Reading the interface between a minibinder and a FimD/PapC C-terminal domain

The starting design is a 63-residue minibinder that lays two helices across the strands of its target, a FimD/PapC C-terminal domain-containing protein from Enterobacterales. All structures and binding effects described here are computed predictions, not laboratory measurements.

Target sequence: MANYQVRSGSQLLLTLIHHGKPVPFGAIATLEENAAQVGSGIVGDNGRVYLSGMPPAGHVKIKWGNGANQQCTIRYQAPSDTPGQLVQADAVCL

Starting binder: HNPDAGKTPFEIVLSFFQADYRRAVRLKKLGTKKGIRIYKAMARMFRLNFPKEFEEFDKKMNQ

Predicted structure:
């Protein structure tokens, strides 16, 4: 008995910029507010990542190595009027 | 209607990540730990969000 559940929350297609450059291909995005989640997305070319099931606000850790300069965090806050829509935006990852 | 105007969320996401997924499949086939990790993360992203569409897409990409 297997059912695919509709994921609730926002869908994001983000372009991630860290220190003025795209986050590298292969970086792993993890929603920090979901402690059970290990790697909720992966960064493709040009800093692009797809995330779904996002809460109205939260933090996403982006990591591509163990050094302090190989990770960063974005703060996400959903638009208040249309939950569940695909949001496309740039995000500065600090 | 115009395909550009009527794209599903899967089609939009695929338009951004198809080449990246092909690259991830190649990295997995090389057998490196990093390559396998990248492939698994990208396949997981598609499988969680688009399970039916991904099943067909994954078959095509692994030919």
């Amino acid at each position: 008995m297997a059912n695919y559940q509709v994921r609730s929350g926002s869908q994001l297609l983000l372009t991630l910029i860290h220190h003025g450059k795209p986050v590298p291909f292969g970086a792993i995005a993890t929603l920090e507010e979901n402690a059970a989640q290990v790697g909720s997305g992966i960064v493709g070319d040009n800093g692009r990542v797809y995330l779904s099931g996002m809460p109205p606000a939260g933090h996403v850790k982006i990591k591509w190595g163990n050094g302090a300069n190989q990770q960063c965090t974005i703060r996400y806050q959903a638009p208040s009027d249309t939950p569940g829509q695909l949001v496309q935006a740039d995000a500065v990852c600090l | 209607h115009n395909p550009d105007a009527g794209k599903t969320p899967f089609e939009i996401v695929l338009s951004f990540f198809q080449a990246d997924y092909r690259r991830a499949v190649r990295l997995k086939k090389l057998g490196t730990k990093k390559g396998i990790r990248i492939y698994k993360a990208m396949a997981r992203m598609f499988r969680l969000n688009f399970p039916k569409e991904f099943e067909e897409f994954d078959k095509k990409m692994n030919q």

On the binder's first helix, Ile12, Val13, Phe16 and Phe17 cover a patch around target Leu13, Arg48, Tyr50 and Leu86, while Asp20 and Arg23 meet target Phe25 and Asp45. On the second, Ile38 and Met42 rest against target Phe25 and Ile42, and Met45 and Asn49 reach target Tyr50.

Each step makes one or more swaps in the parent sequence, the best design so far. Target residues are labelled as such; all others belong to the binder.

1. If F17Y/N49D were adopted, would it be worth keeping for binding? Phe17 lies against target Leu13, Gly44, Arg48, Val49 and Tyr50, while Asn49 touches target Tyr50 and hydrogen-bonds to target Ser52. Result: Not especially; predicted binding barely changes, and the parent sequence stays. Tyr17 hydrogen-bonds to the target backbone at Ile42 and Tyr50 but leaves target Leu13 and Arg48. Asp49 adds a salt bridge to target Arg7 and a hydrogen bond to target Tyr50. The new bonds may only repay the cost of stripping water from polar groups.

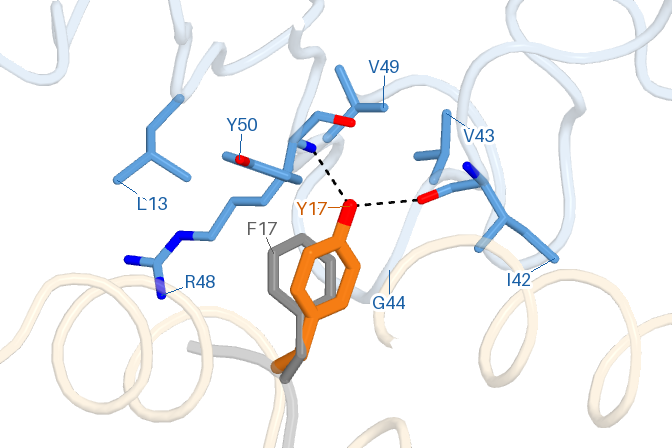
F17Y near target Leu13, Ile42 and Tyr50, with the old side chain gray, the new one orange and target residues blue. In every panel, a dashed line is a polar contact in that particular model; some don't hold up in repeat predictions, and the text doesn't count them.

2. Does the binder bind better with F16W/K28R? Phe16 sits against target Leu13 and Arg48, and Lys28 has no lasting contact with the target. Result: Yes, predicted binding is better, and both swaps are carried forward. Trp16 keeps those partners and also reaches target Gln88, while Arg28 stays off the interface and Phe17 loses target Leu13. The broader ring may help in this setting, but the pairing leaves the cause open.

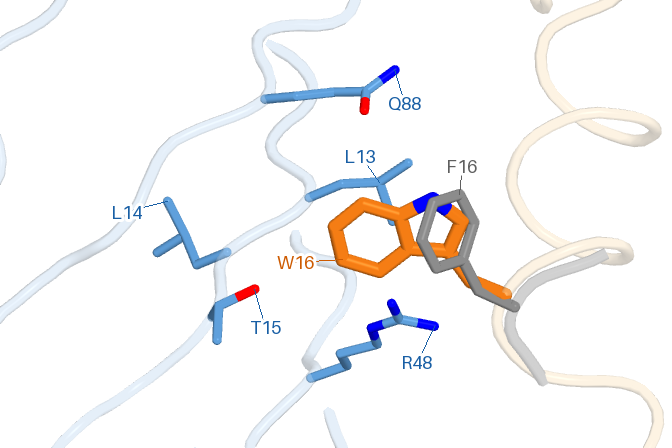
F16W beside target Leu13, Arg48 and Gln88.

3. Gain, loss or no change from R23A/R44A? Arg23 leans on target Phe25 and forms a salt bridge with target Asp45, whereas Arg44 only grazes target Val38. Result: A predicted loss, so the pair is dropped. Neither alanine keeps hold of the target. Arg23 has much more to give up, which makes its removal the likelier cause, although this step does not separate the two.

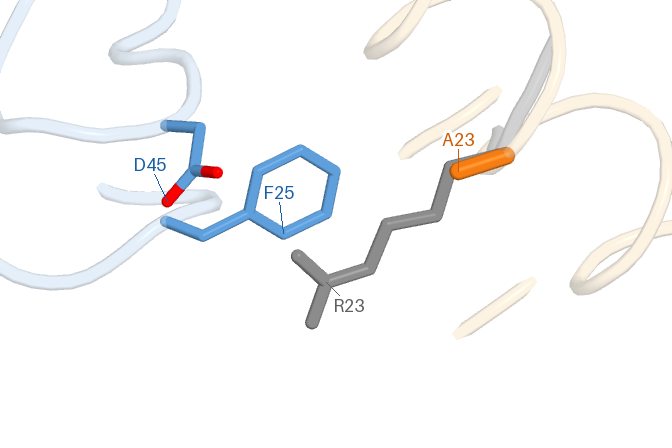
R23A with target Phe25 and Asp45.

4. What would you expect N49H to do to the strength of binding? Asn49, at the end of the second helix, touches target Tyr50 and hydrogen-bonds to target Ser52. Result: It is predicted to strengthen it, and His49 joins the parent sequence. The histidine stays against target Tyr50 without that hydrogen bond. Elsewhere, Pro9, Met42 and Met45 gain contact with target Leu86, Phe25 and Ile42 respectively, and Phe17 parts from target Gly44 and Arg48. A ring may suit the tyrosine better than an amide does, or the benefit may lie in this wider resettling.

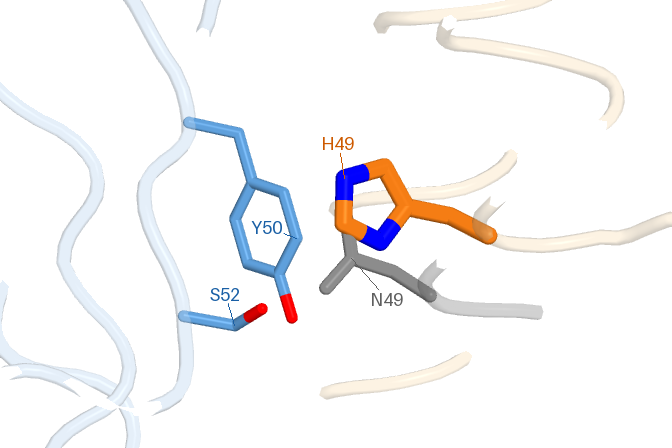
N49H next to target Tyr50 and Ser52.

5. Does the R23M variant outperform the parent sequence? Arg23, on the first helix, spans target Phe25 and Asp45. Result: No; it is predicted to underperform by a wide margin and is discarded. The binder can no longer be placed reliably on the target, so there are no new contacts to read. Methionine is long but uncharged, which suggests that the positive charge facing target Asp45 is what matters.

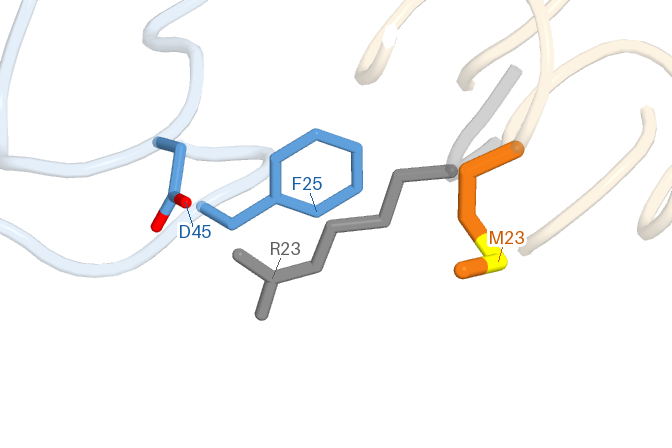
R23M shown with target Phe25 and Asp45.

6. Would M45Q be worth keeping for binding purposes? Met45, on the second helix, rests on target Ile42. Result: Not especially; computed binding hardly moves, and Met45 stays. Gln45 only skims target Gly41 and Ile42. Since a polar side chain with a looser fit does about as well, the methionine's hydrophobic contact probably contributes little.

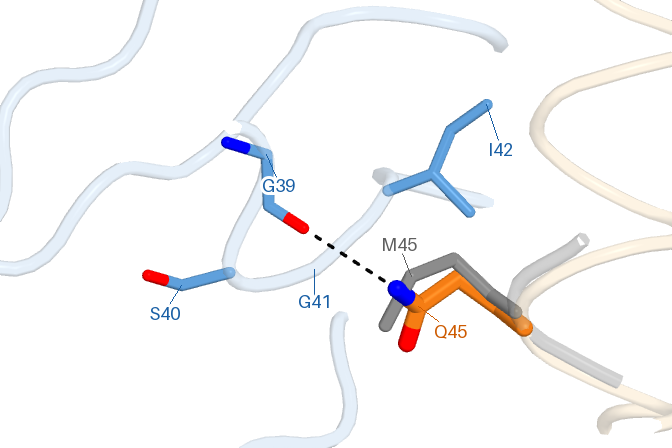
M45Q beside target Gly41 and Ile42.

7. Is the target bound better with N2S/V13F? Asn2 is in a loop with no settled target partner, and Val13 sits against target Tyr50 and Leu86. Result: No, predicted binding is far worse, and neither swap is kept. Ser2 remains unengaged, while Phe13 touches target Tyr50 but not target Leu86. The whole binder shifts, taking Pro9 off target Leu86 and bringing Ala41 to target Ile42 and His49 to target Ser52. A plausible reading is that the ring is too bulky for the space valine fills.

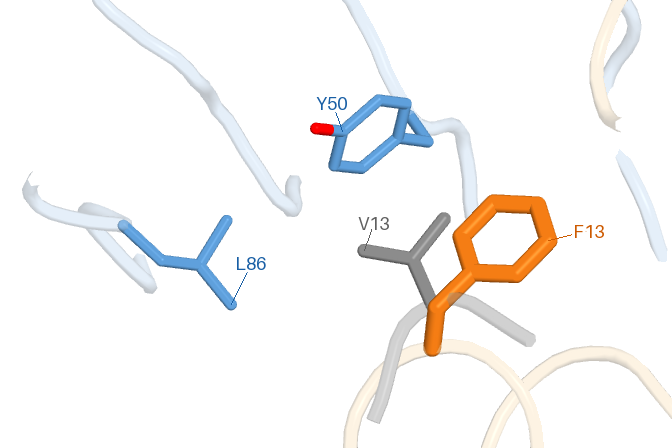
V13F with target Tyr50 and Leu86.

8. Does D4T bring a gain, a loss or no change? Asp4, in the loop before the first helix, just brushes target Gln88. Result: No change in predicted binding, so the parent sequence stands. Thr4 finds no regular partner, and Met45 picks up target Gly41. This loop position seems too peripheral to matter much.

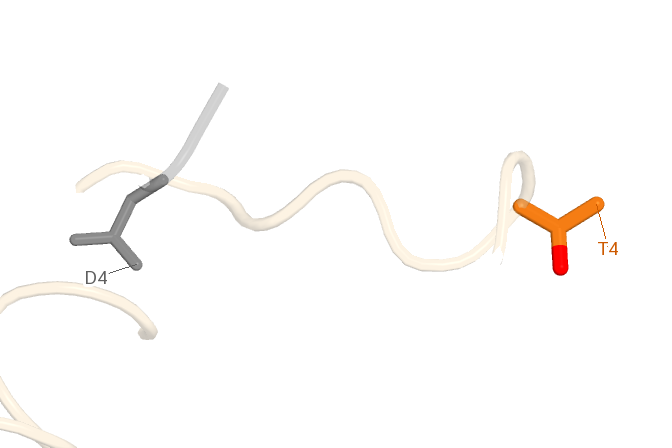
D4T, with the old binder laid onto the new pose and no target residue near enough to draw.

9. What, if anything, should R23H/I38F do to binding? Arg23 contacts target Phe25 and pairs with target Asp45, while Ile38, on the second helix, covers target Phe25 and Gly26. Result: It is predicted to weaken it greatly, and the pair is rejected. No trustworthy arrangement of the complex emerges. Histidine is shorter than arginine and mostly neutral, so a lost salt bridge would fit steps 3 and 5, though crowding by Phe38 may contribute.

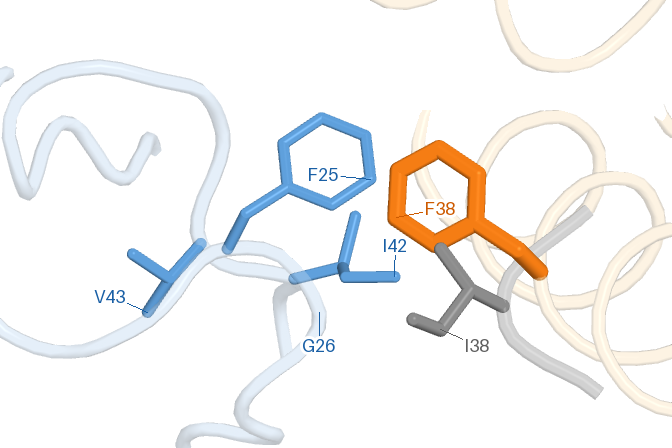
I38F near target Phe25, Gly26 and Ile42.

10. Is it fair to say that V13I/D20N outperforms the parent sequence? Val13 touches target Tyr50 and Leu86. Asp20 meets target Phe25 and Gly44 and hydrogen-bonds to the backbone of target Asp45, close to that residue's own negative charge. Result: Yes; it binds better in the prediction, and both swaps are carried forward. Ile13 and Asn20 keep the same partners, and Trp16 now also reaches target Val49 and Tyr50. The neutral amide preserves the hydrogen bond without the repulsion, a likely benefit, although the larger Ile13 could also help.

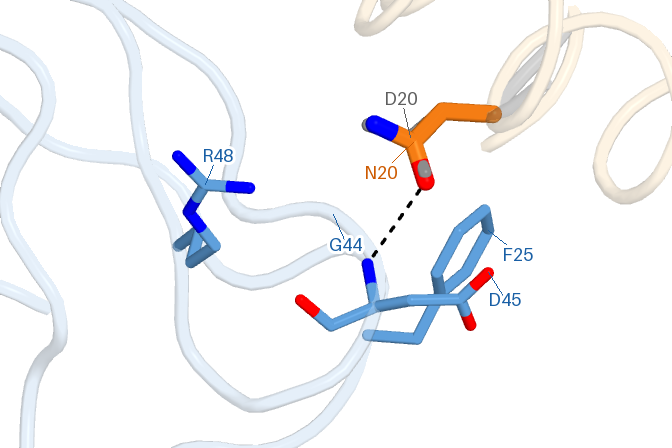
D20N among target Phe25, Gly44 and Asp45.

11. If P3T/A41L were adopted, would binding benefit? Pro3 is a loop residue without a stable target contact, and Ala41, on the second helix, is just within reach of target Ile28 and Ile42. Result: Not especially; modelled binding is much the same, and the pair is set aside. Leu41 settles against both target isoleucines, while Thr3 stays free. The contacts do not explain why this added hydrophobic cover earns nothing.

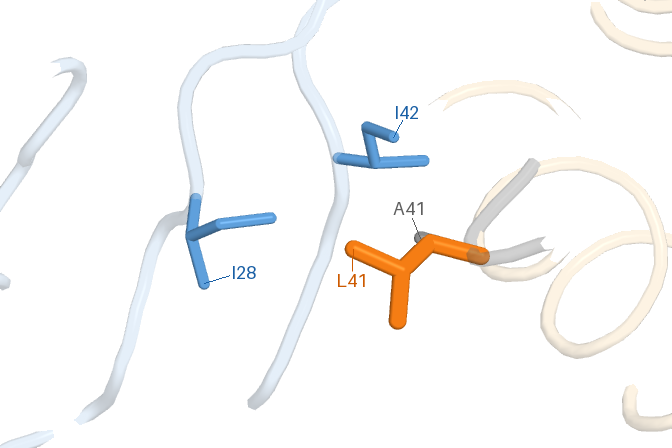
A41L beside target Ile28 and Ile42.

12. Does the binder hold the target better with I13Y/W16E? Ile13 lies against target Tyr50 and Leu86, and Trp16 spreads over target Leu13, Arg48, Val49 and Tyr50. Result: No, predicted binding is far worse, so the parent sequence stays. Tyr13 retains only target Leu86, and Glu16 trades all of the ring's contacts for a salt bridge with target Arg48. That charge pair probably cannot replace the buried surface, and a ring at position 13 may again fit poorly.

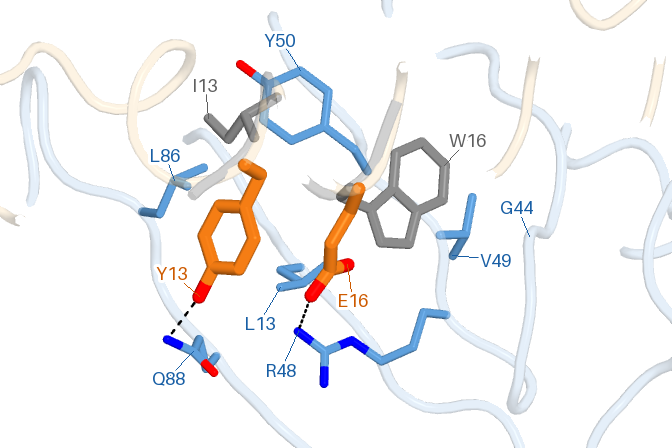
I13Y/W16E with target Leu13, Arg48, Tyr50 and Leu86.

13. Gain, loss or no change from K34I? Lys34, on the second helix, makes only glancing contact with target Trp64. Result: No change is predicted, and Lys34 remains. Ile34 does not engage the target, though Arg23 fits more closely against target Asp45. Position 34 appears to lie too far out for a shorter, hydrophobic side chain to use the tryptophan.

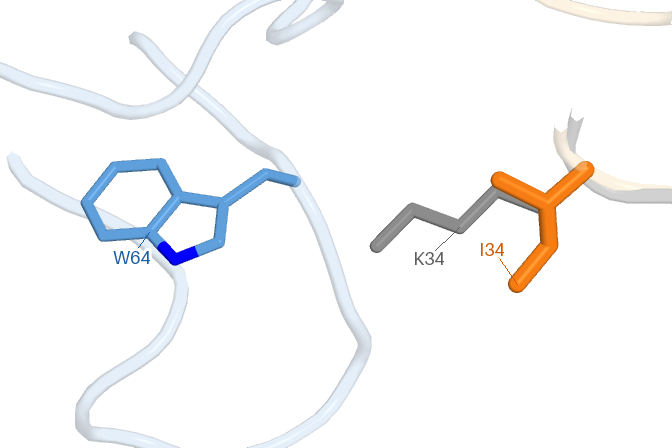
K34I and target Trp64.

14. How would you expect R23K/M45Q to affect binding strength? Arg23 touches target Phe25 and pairs with target Asp45, and Met45 lies on target Ile42. Result: Hardly at all, by the prediction, and neither swap is adopted. Lys23 reproduces both the contact and the salt bridge, while Gln45 sits against target Gly41 and Ile42. Unlike alanine, methionine and histidine, lysine is reliably positive, which probably explains why it is tolerated.

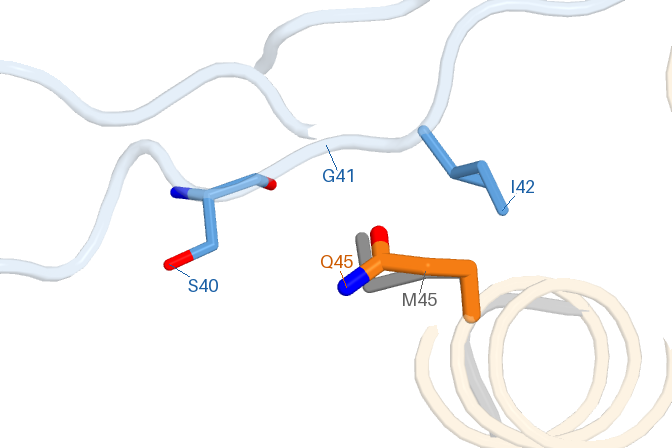
M45Q alongside target Ser40, Gly41 and Ile42.

15. Does N20T/A41Y outperform the parent sequence? Asn20 meets target Phe25 and Gly44 and hydrogen-bonds to the backbone of target Asp45, while Ala41 grazes target Ile28 and Ile42. Result: No; it is predicted to underperform and is dropped. Thr20 keeps only target Phe25. Tyr41 contacts target Gly41 and Ile42 and bonds to the backbone of target Ser40, and Trp16 bonds to that of target Arg48. However, Ile38 and Met42 lose target Phe25, and Met42 also loses target Ile42. Either the missing Asn20 bond or displacement of the second helix by tyrosine could be responsible.

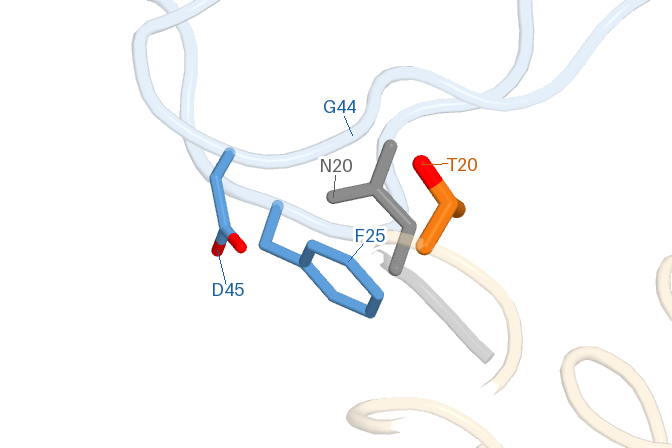
N20T near target Phe25, Gly44 and Asp45.

16. Would I13V/W16F, which restores two starting residues, be worth keeping? Ile13 touches target Tyr50 and Leu86, and Trp16 covers target Leu13, Arg48, Val49 and Tyr50. Result: Not especially; predicted binding barely changes, and the parent sequence stands. Val13 and Phe16 reach all the same partners. This points toward D20N as the main contributor in step 10, and suggests that tryptophan is not essential here, whatever its part in step 2.

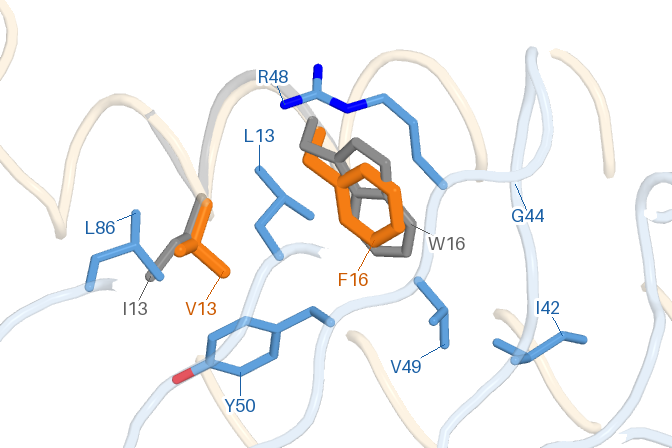
I13V/W16F with target Leu13, Arg48, Tyr50 and Leu86.

17. Does the binder bind better with I38T? Ile38 rests against target Phe25 and Gly26. Result: No, predicted binding is about the same, and Ile38 stays. Thr38 lets go of target Gly26 but still meets target Phe25. Threonine branches as isoleucine does, which may preserve the useful part of the contact.

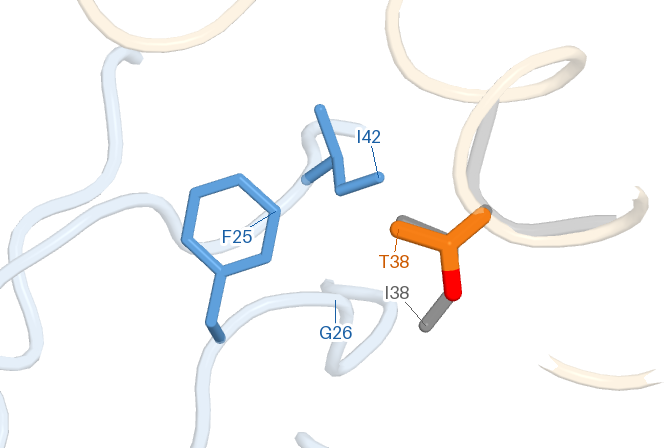
I38T beside target Phe25, Gly26 and Ile42.

18. Gain, loss or no change from R23K alone? Arg23 lies along target Phe25 and forms its salt bridge with target Asp45. Result: No change in computed binding, so Arg23 is retained. Lys23 makes both interactions, as in step 14. The site seems to need a positive charge on a long side chain, with no special demand for arginine.

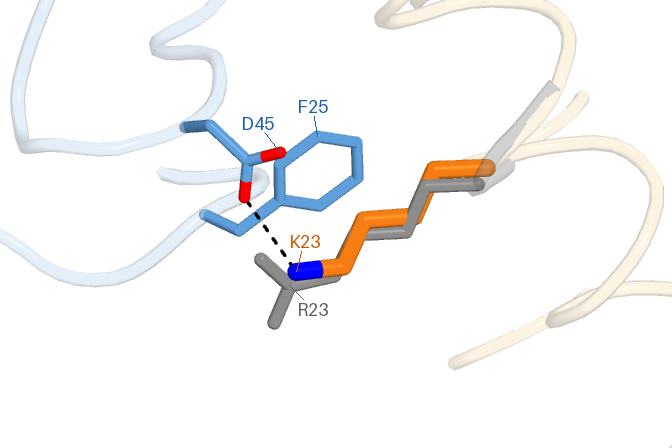
R23K with target Phe25 and Asp45.

The best design overall is the one from step 10, carrying V13I/F16W/D20N/K28R/N49H. It is predicted to bind far better than the starting design, and its interface is modelled with confidence.

Final binder: HNPDAGKTPFEIILSWFQANYRRAVRLRKLGTKKGIRIYKAMARMFRLHFPKEFEEFDKKMNQ

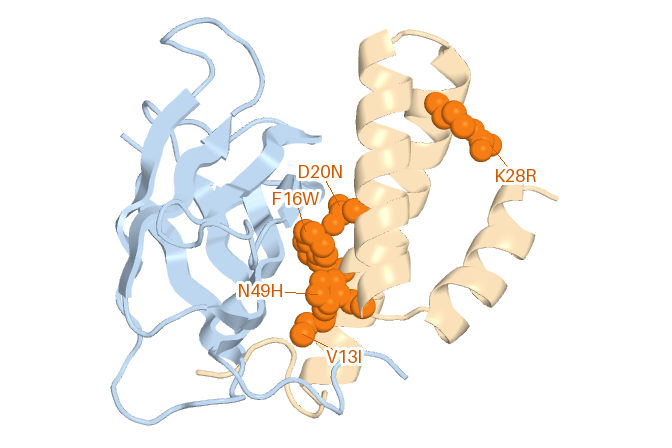
The whole final complex, with the target pale blue, the binder pale orange and side chains that differ from the start as orange spheres.

What does this target want? Around target Phe25 and Asp45, the predictions favor a long, positive side chain at binder position 23, either arginine or lysine. At position 20 they favor asparagine, which can bond to the target backbone without bringing a like charge close.

On the patch around target Leu13, Tyr50 and Leu86, they favor valine or isoleucine at binder position 13, phenylalanine or tryptophan at 16, and histidine at 49. Pro9, Ile12 and Phe17 complete this side of the interface, while Leu27, Ile38 and Met42 surround target Phe25. Binder positions 3, 4, 34, 38 and 45 each accept a swap with little predicted effect, as does 41 with leucine.

The predictions argue most clearly against removing the charge at binder position 23. They also disfavor aromatic rings at 13, glutamate at 16, and threonine at 20 together with tyrosine at 41, although these warnings come from paired swaps. New hydrogen bonds and salt bridges bring no predicted gain here when existing hydrophobic contacts are lost along the way.